Designing a minibinder against a probable nicotinate-nucleotide adenylyltransferase

The starting design was a helical minibinder of 83 residues that lay against its target, a probable nicotinate-nucleotide adenylyltransferase from Mogibacterium, mainly through its second and third helices.

Target sequence: MSKIAIFGGTFDPIHLAHIRLAETAVDELYLDKVIFMPNAVSPFKLDAKISSGADRCNMIELAIQGNPQLELTRYEIEKKGISYTYETLIELSRIYSSRLYFILGYDSVVAIDKWHRGANILREFPLITALRPGTENEIGKNKIREYRELYSAEIHILHMPPIDCSSSAIREACRAGNPLTGLVDEKVEEYIIANELYKD

Starting design: MSEKLLEKAKKYSKEELAFFAAMYIEGTRNGLDIDDVVEMIREIKGKDLDISDEELEEILEANYDLPEAEEADKIVEEYLKEQ

In silico complex, binder last:
């Protein structure tokens, strides 16, 4: 049976820490592929502050170009109505005929038990995450212990060097007119400039 | 809970604390990290409510009994309408 991980996120923009995390997951867990799934940003009138689904998908395609183990799904971007991760994972499991791994960031691990049917995600899907650089990660470590005890959760913590890179910092660099060298794929930087993203 | 965390909890109203918690839950569900959530809070409130990612993390640690995702959506929506 193929081993496939879904990597959900806003990816505004996708950056090299995202790519490194996906590649590390492939290498450590012997995944066949990682599928990036940009989320539809559902709540709040903040949709105007987030790059369009089309722009985020285009940047992901550019960033994964040339790596056949990395793919993109537009599933949540193209779905009508509100998307909840549990339902999405159930449906994608049917589409891929596979028990999916779910990649999420440290901050999501802290909150996932509060997500819609978060307990179901924790019981039914293996999770992949990495620890936040520069801290003891005590809150997340305690949550992982709790999840393993309460839900028999299967949680894989990747062994990778901390990478201090965030979409927020990249957006600020863009507003300041600073180069993005070493933060995003070169083709993604070109896309950002050509489409005048993150100028406000 | 440390005295430092208690002091930060008193800095904000119950409505503000609920809003921060709701934003964190909804943000992470949509793939945002803590830096992104803080940026969104600042964009909604402008300079009147300038929370740091350290403050947000401390508030979440201090008040961990937070709303479920469905309740969080409603909290944020109602908060935005009152602005």
């Amino acid at each position: 049976m193929s081993k496939i991980a879904i990597f959900g996120g806003t990816f505004d923009p996708i950056h090299l820490a995202h790519i490194r995390l996906a590649e590390t997951a492939v290498d450590e867990l012997y995944l066949d592929k990682v599928i990036f799934m940009p989320n539809a940003v559902s709540p709040f009138k903040l949709d105007a502050k987030i790059s369009s689904g089309a722009d985020r998908c285009n940047m992901i395609e550019l960033a994964i170009q040339g790596n056949p183990q990395l793919e993109l799904t537009r599933y949540e971007i193209e779905k009508k109505g509100i998307s909840y991760t549990y339902e999405t994972l159930i449906e994608l499991s049917r589409i891929y005929s596979s028990r999916l791994y779910f990649i999420l960031g440290y901050d999501s691990v802290v909150a996932i038990d509060k997500w819609h049917r978060g307990a179901n995600i924790l019981r039914e899907f293996p999770l992949i995450t990495a620890l936040r650089p520069g801290t003891e990660n005590e809150i997340g470590k305690n949550k992982i212990r709790e999840y393993r005890e309460l839900y028999s959760a299967e949680i894989h913590i990747l062994h990778m060097p901390p990478i201090d890179c965030s979409s927020s910092a990249i957006r600020e660099a863009c507003r300041a007119g600073n180069p993005l060298t070493g933060l995003v794929d070169e083709k993604v930087e070109e896309y950002i400039i050509a489409n005048e993203l993150y100028k406000d | 809970m440390s005295e430092k965390l208690l002091e930060k909890a008193k800095k904000y109203s119950k409505e503000e604390l609920a809003f921060f918690a709701a934003m964190y839950i909804e943000g992470t569900r949509n793939g945002l990290d803590i830096d992104d959530v803080v940026e969104m809070i600042r964009e909604i409130k402008g300079k009147d409510l300038d929370i740091s990612d350290e403050e947000l993390e401390e508030i979440l640690e201090a008040n961990y009994d937070l709303p479920e995702a469905e309740e969080a959506d409603k909290i944020v929506e109602e908060y935005l309408k009152e602005q």

On binder helix 2, Met23, Glu26 and Asn30 covered the target's Pro43–Phe44 loop, while Tyr24, Ile25, Thr28 and Arg29 faced a surface including target Asp107, Lys114 and Trp115. On helix 3, Asp36 formed a salt bridge with target Arg171, and Glu39 with both Arg171 and Arg175. Binder Ala69, on helix 5, made a backbone-to-backbone hydrogen bond with target Lys114.

All structures and binding outcomes here were computed, and none was measured. Each variant was built on the best design so far, called the template, and compared with it. Changes always refer to binder residues.

1. With p.Tyr24Arg + p.Asp36Gln + p.Pro67Gln, predicted affinity fell. Gln36 still rested against target Arg171 but lacked the charge for a salt bridge. Arg24 paired with target Asp107, giving up the tyrosine's packing and its hydrogen bond to that residue's backbone, while position 67 stayed peripheral. The binder also shifted, and its Ile34 lost contact with target Asp107. The new ion pair may not have made up for these losses, and the starting design remained the template.

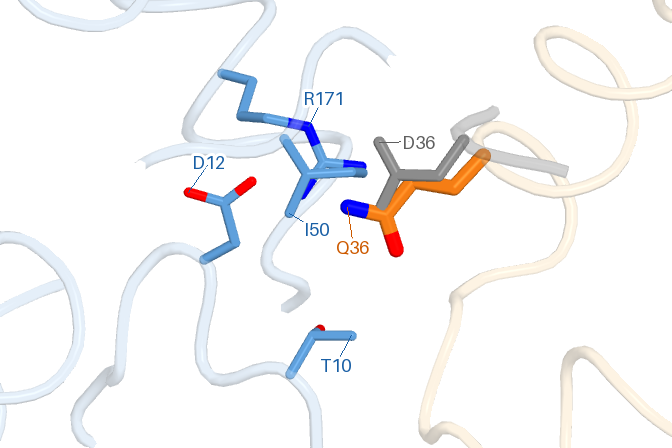
The p.Asp36Gln change near target Thr10, Asp12, Ile50 and Arg171, with the old binder laid onto the new pose, the old side chain gray, the new one orange and target residues blue. The close-ups each come from a single predicted structure, whose polar contacts are dashed; a bond that most other predictions lack is treated as absent in the text.

2. The pair p.Asp35Glu + p.Glu57Lys was predicted to be harmless, leaving binding about the same. Glu35 came near the like charge of target Asp107, and Lys57 lost the glutamate's packing on target Ile139. Binder Glu61 also left Ile139, approaching target Asp107 and forming a salt bridge with target Arg132. Gains and losses may have cancelled, and neither change was kept.

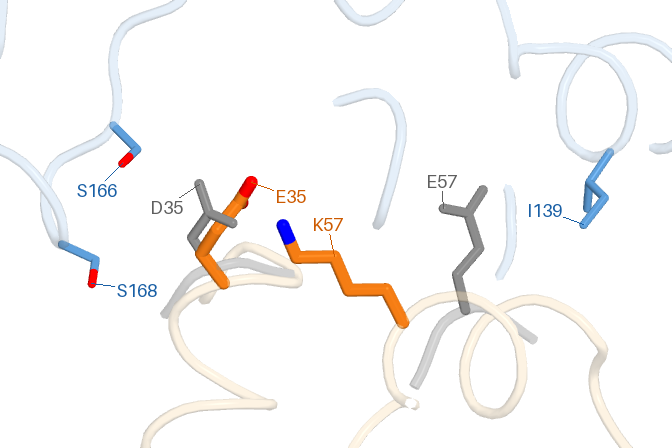
The p.Asp35Glu and p.Glu57Lys changes, with target Ile139, Ser166 and Ser168.

3. The changes p.Arg29Glu + p.Glu61Gln were predicted to improve binding. Arg29 had lain against target Tyr84 and Trp115 and bonded to the backbone of Ser83. Glu29 kept the Trp115 contact and bonded instead to the backbone of target His116, as suits a carboxylate, which readily accepts hydrogen bonds from backbone amides. Gln61 still touched target Ile139, and binder Glu68 gained a salt bridge with target Lys114. Removing a positive charge near that lysine may have helped, and both changes entered the template.

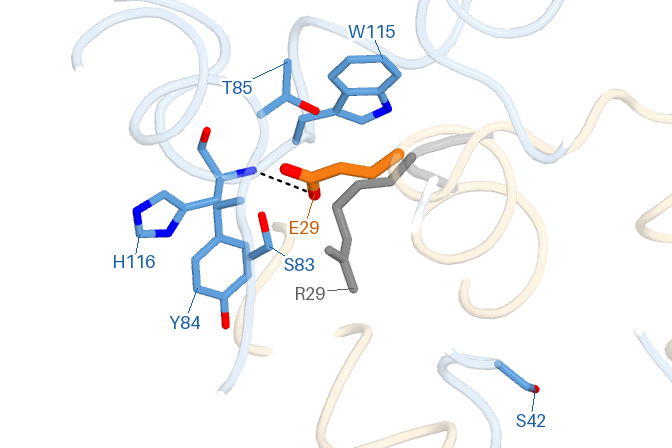
The p.Arg29Glu change among target Ser83, Tyr84, Trp115 and His116.

4. Predicted affinity rose with p.Glu26Asn + p.Asn30Phe + p.Asp33Glu. Where Asn30 had packed only on target Pro43, the phenylalanine ring also reached Ser42, Ile82 and Tyr84, and its backbone bonded to target Thr10. Asp33 had hardly met the target, but Glu33, longer by one methylene, hydrogen-bonded to its His15, His18 and the backbone of Ser167. Asn26 stayed on target Phe44 and added a bond to Ser42. Better packing and longer polar reach could both have contributed, and all three changes were carried forward.

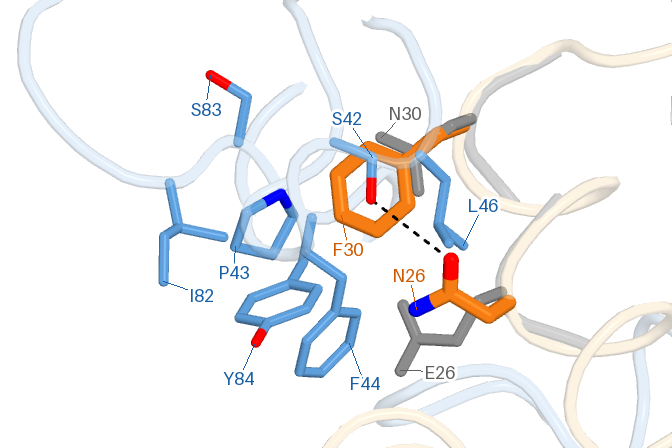
The p.Asn30Phe and p.Glu26Asn changes, with target Ser42, Pro43, Phe44, Ile82 and Tyr84.

5. The combination p.Thr28Leu + p.Ile51Leu was predicted to stabilize the complex. Thr28 had touched target Asp107, Ser108 and Trp115, with a hydrogen bond to the tryptophan, whereas Leu28 touched only Asp107. Position 51 made no lasting target contact in either form. Binder Phe30 gained a backbone bond to target Asn39, but binder Tyr24 lost its bond and packing with Asp107. The contacts do not readily explain the result. This variant became the template.

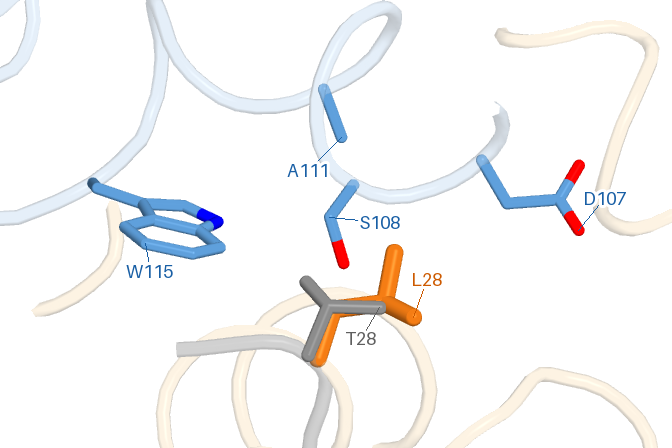
The p.Thr28Leu change beside target Asp107, Ser108, Ala111 and Trp115.

6. With p.Glu33Arg + p.Leu80Arg, predicted affinity fell sharply. Arg33 lost the glutamate's hydrogen bond to target His18 and brought a positive charge close to target Arg132. Arg80 only grazed target Phe44 and Leu46, where the leucine had made no stable contact. Charge reversal at position 33 seemed the likelier cause, and the template was retained.

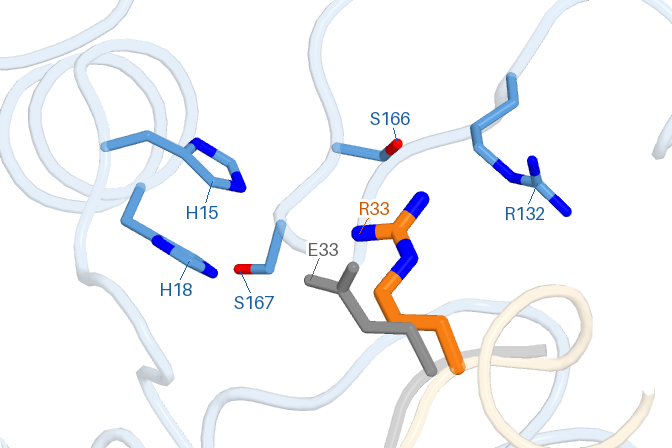
The p.Glu33Arg change, with target His15, His18, Arg132, Ser166 and Ser167.

7. The changes p.Glu29Lys + p.Glu39Ser were predicted to impair binding. Lys29 still lay on target Trp115 but no longer bonded to the backbone of His116. The short, neutral Ser39 lost the hydrogen bond to target Ser168 and the salt bridges to Arg171 and Arg175. Either missing carboxylate could account for the decline, and both glutamates stayed in the template.

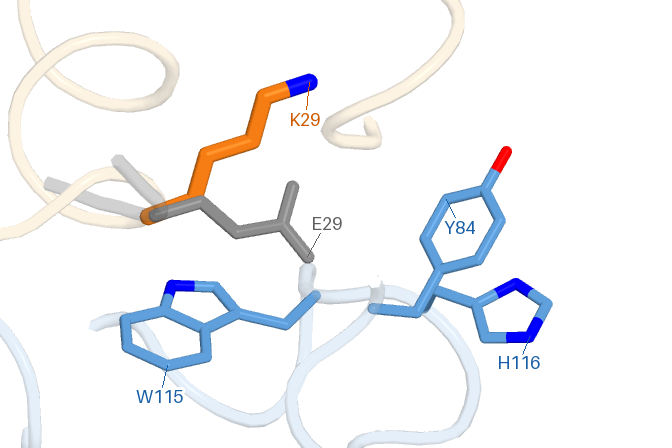
The p.Glu29Lys change next to target Tyr84, Trp115 and His116.

8. Together, p.Glu39Asp + p.Met40Trp + p.Pro67Tyr were predicted to destabilize the complex greatly. Asp39 kept the charge and the bond to target Ser168, yet lost both arginine salt bridges, which suggested that length mattered here too. Trp40 found a new contact on target Ser42, while binder Phe30 lost its backbone bond to target Asn39. Tyr67, like the proline, merely brushed target Lys114. None of the changes was adopted.

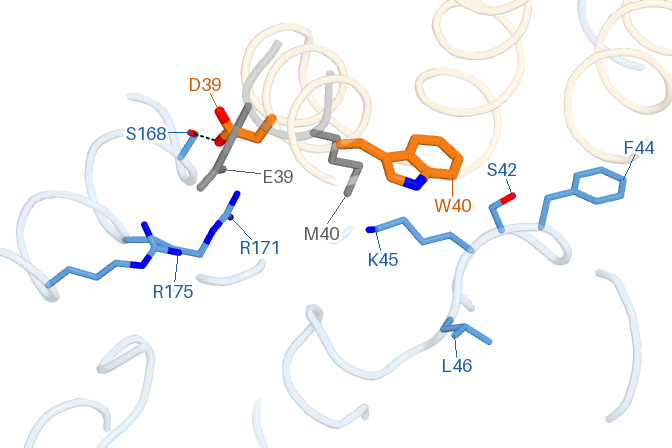
The p.Glu39Asp and p.Met40Trp changes, with target Ser42, Phe44, Ser168, Arg171 and Arg175.

9. The set p.Glu29Pro + p.Phe30His + p.Met40Gln was predicted to be very harmful. Pro29 still touched target Trp115 but lost the bond to His116, and proline, lacking an amide hydrogen, may also have strained helix 2. His30 stayed on target Ser42 and exchanged the bond to Asn39 for bonds to Thr10 and Ala40, while Gln40 reached target Leu46. These new contacts apparently did not compensate, and the variant was set aside.

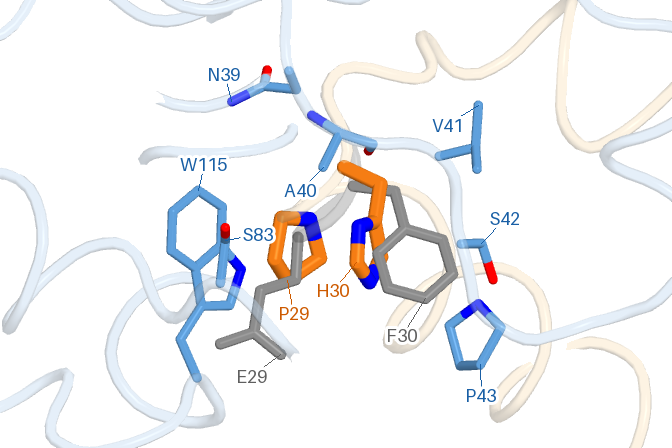
The p.Phe30His and p.Glu29Pro changes among target Asn39, Ala40, Ser42, Pro43 and Trp115.

10. Predicted affinity fell steeply with p.Asp36Pro + p.Ala69Tyr. Pro36 gave up the salt bridge to target Arg171 and placed a rigid residue in helix 3. Tyr69 preserved the backbone bond to target Lys114 and extended its packing from Trp115 to Tyr84 and His116. The lost charge, the proline or the added bulk could each have been responsible, and the template stood.

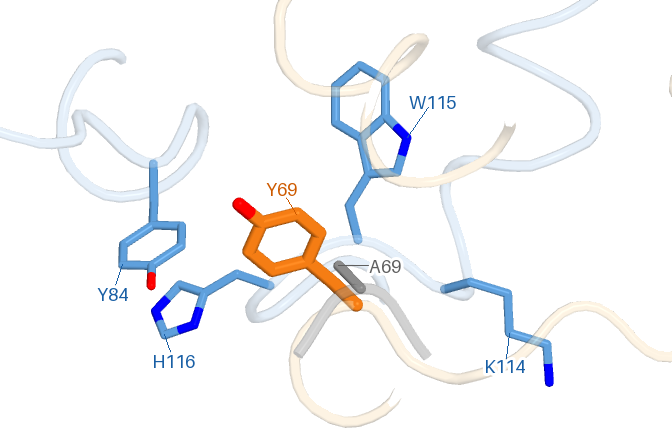
The p.Ala69Tyr change, with target Tyr84, Lys114, Trp115 and His116.

11. The pair p.Asn63Ser + p.Ala69Val was predicted to impair binding severely. Asn63 had only skimmed the target, and Ser63 made no stable contact. Val69 lost both the alanine's backbone bond to target Lys114 and its packing on Trp115, perhaps because a side chain branched next to the backbone fitted poorly there. Farther away, binder Glu39 lost its salt bridge with target Arg171. Neither change was retained.

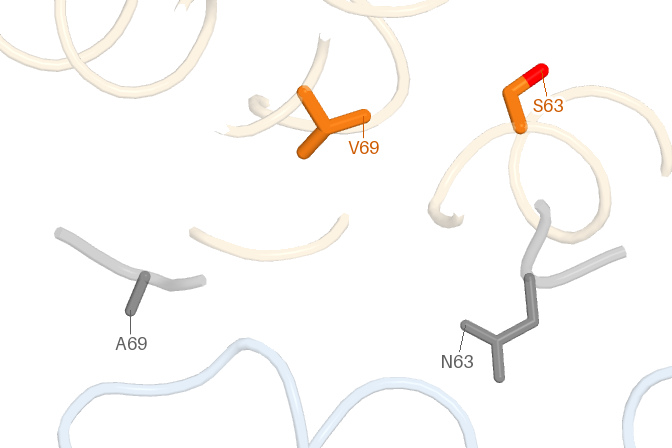
The p.Ala69Val and p.Asn63Ser changes, with the old binder superimposed on the new pose.

12. With p.Ile25Asp + p.Gly31Tyr, the complex was predicted to be much less stable. Asp25 lost the isoleucine's packing on target Lys114 and formed no salt bridge in return. Gly31 had bonded backbone to backbone with target Thr10. Tyr31 lost that bond, pushing in among target Gly8, Gly9, Met37, Phe102 and Trp115 and bonding to Thr85. So close an approach may leave too little room for a ring, and the template was unchanged.

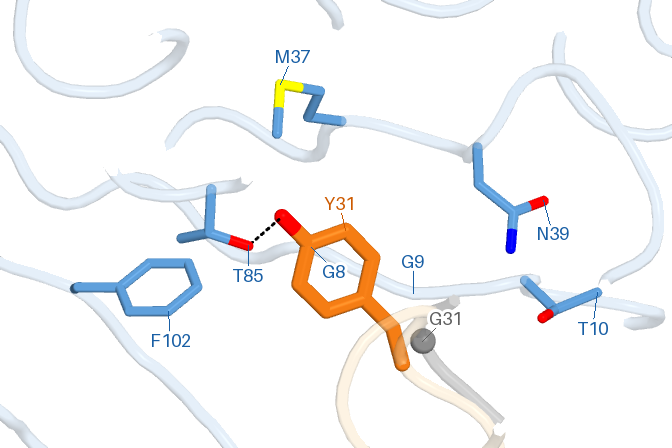
The p.Gly31Tyr change among target Gly8, Gly9, Thr10, Met37, Thr85 and Phe102.

13. The changes p.Phe30Tyr + p.Glu39Gln were predicted to be harmful. Tyr30 kept the backbone bond to target Asn39 while its packing moved from Ser42 to Pro43. Gln39 had the glutamate's length and still bonded to target Ser168, but could not form salt bridges with Arg171 and Arg175. Taken with variants 7 and 8, this suggested that position 39 needed both charge and reach. The variant was dropped.

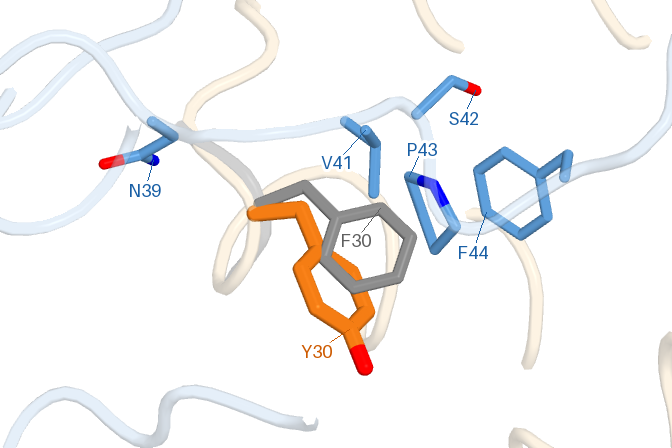
The p.Phe30Tyr change beside target Asn39, Val41, Ser42, Pro43 and Phe44.

14. A large fall in predicted affinity followed p.Tyr24Ile + p.Asn63Met. Both original residues had touched the target only lightly, and neither replacement held any contact, so the local contacts do not explain so large an effect. It may have been indirect, since binder Glu39 lost its bond to target Ser168 and binder Gln61 its bond to target Asp107. The template stayed as it was.

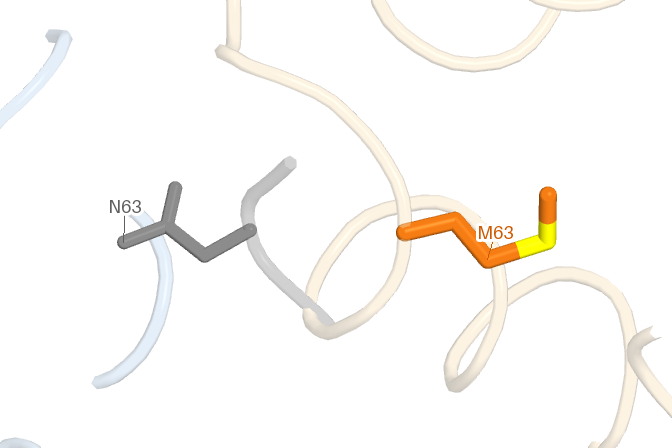
The p.Asn63Met change, with the old binder superimposed on the new pose.

15. The pair p.Leu32Glu + p.Leu80Tyr was predicted to be helpful. Glu32 traded the leucine's packing on target Thr10 for a salt bridge with target Lys45. Position 80, previously clear of the target, now laid a tyrosine against the same lysine, as binder Met23 and Val76 also came to rest on it. Lysine offers both a charged tip and a hydrocarbon stem, and engaging both may explain the gain. The two changes joined the template.

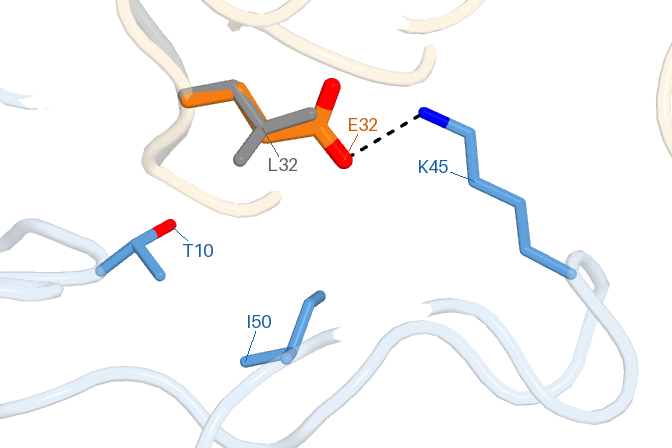
The p.Leu32Glu change, with target Thr10, Lys45 and Ile50.

16. With p.Glu57Asn + p.Ala69Pro, predicted affinity fell. Asn57 gained a hydrogen bond to target Asp107, where the glutamate had only grazed Arg132. Pro69 lay against target Lys114, Trp115 and His116 but lost the backbone bond to Lys114, consistent with proline's inability to donate one. Binder Glu39 also lost its salt bridges with target Arg171 and Arg175. Neither change was carried forward.

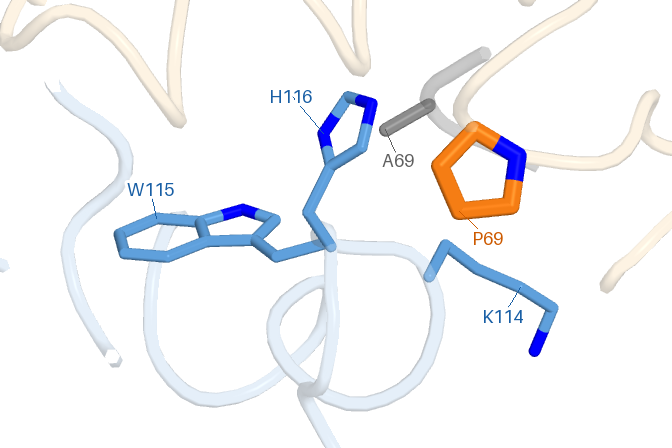
The p.Ala69Pro change beside target Lys114, Trp115 and His116.

17. The combination p.Lys47Gly + p.Ala69Pro was predicted to destabilize the complex strongly. Pro69 again packed without the backbone bond to target Lys114, and binder Glu39 parted from target Arg171, as did binder Met23 from target Lys45. Position 47 had no lasting target contact before or after, so any effect of the glycine was presumably indirect, perhaps through a looser loop. The template was kept.

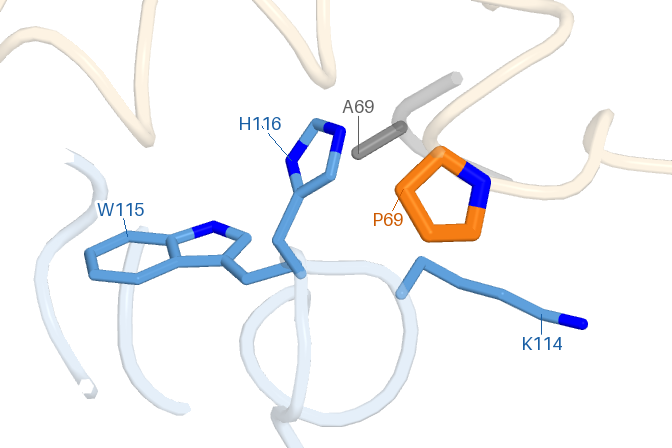
The p.Ala69Pro change in this variant, with target Lys114, Trp115 and His116.

The best design overall was variant 15, which carried p.Glu26Asn + p.Thr28Leu + p.Arg29Glu + p.Asn30Phe + p.Leu32Glu + p.Asp33Glu + p.Ile51Leu + p.Glu61Gln + p.Leu80Tyr. It was predicted to bind far better than the starting design, and its interface was modelled with confidence.

Final design: MSEKLLEKAKKYSKEELAFFAAMYINGLEFGEEIDDVVEMIREIKGKDLDLSDEELEEILQANYDLPEAEEADKIVEEYYKEQ

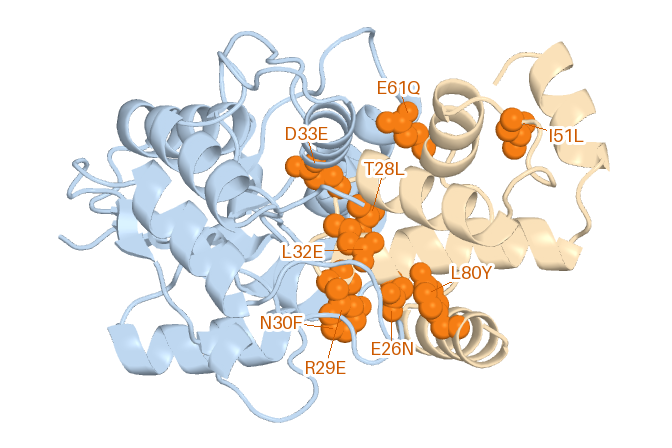
The whole final complex, with the target pale blue, the binder pale orange and side chains that differ from the start as orange spheres.

Because no change was tested alone, the preferences at single positions are inferences. The predictions favored acidic binder residues placed to reach particular target partners: Glu29 for the backbone of His116, Glu32 for Lys45, Glu33 for His15 and His18, Asp36 for Arg171, and Glu39 for Arg171 and Arg175. They also favored aromatic and aliphatic packing, with binder Phe30 between target Pro43 and Tyr84, binder Tyr80 on target Lys45, and binder Ile25 on target Lys114. Where the backbones met, they favored small residues, with binder Gly31 at target Thr10 and binder Ala69 at target Lys114.

The predictions weighed against reversing or neutralizing those acidic charges, shortening binder Glu39, enlarging binder positions 31 and 69, and putting proline in the contacting helices. Extra contacts generally did not raise predicted affinity when they came at the cost of the salt bridges to the target's arginines or the hydrogen bonds between the two backbones.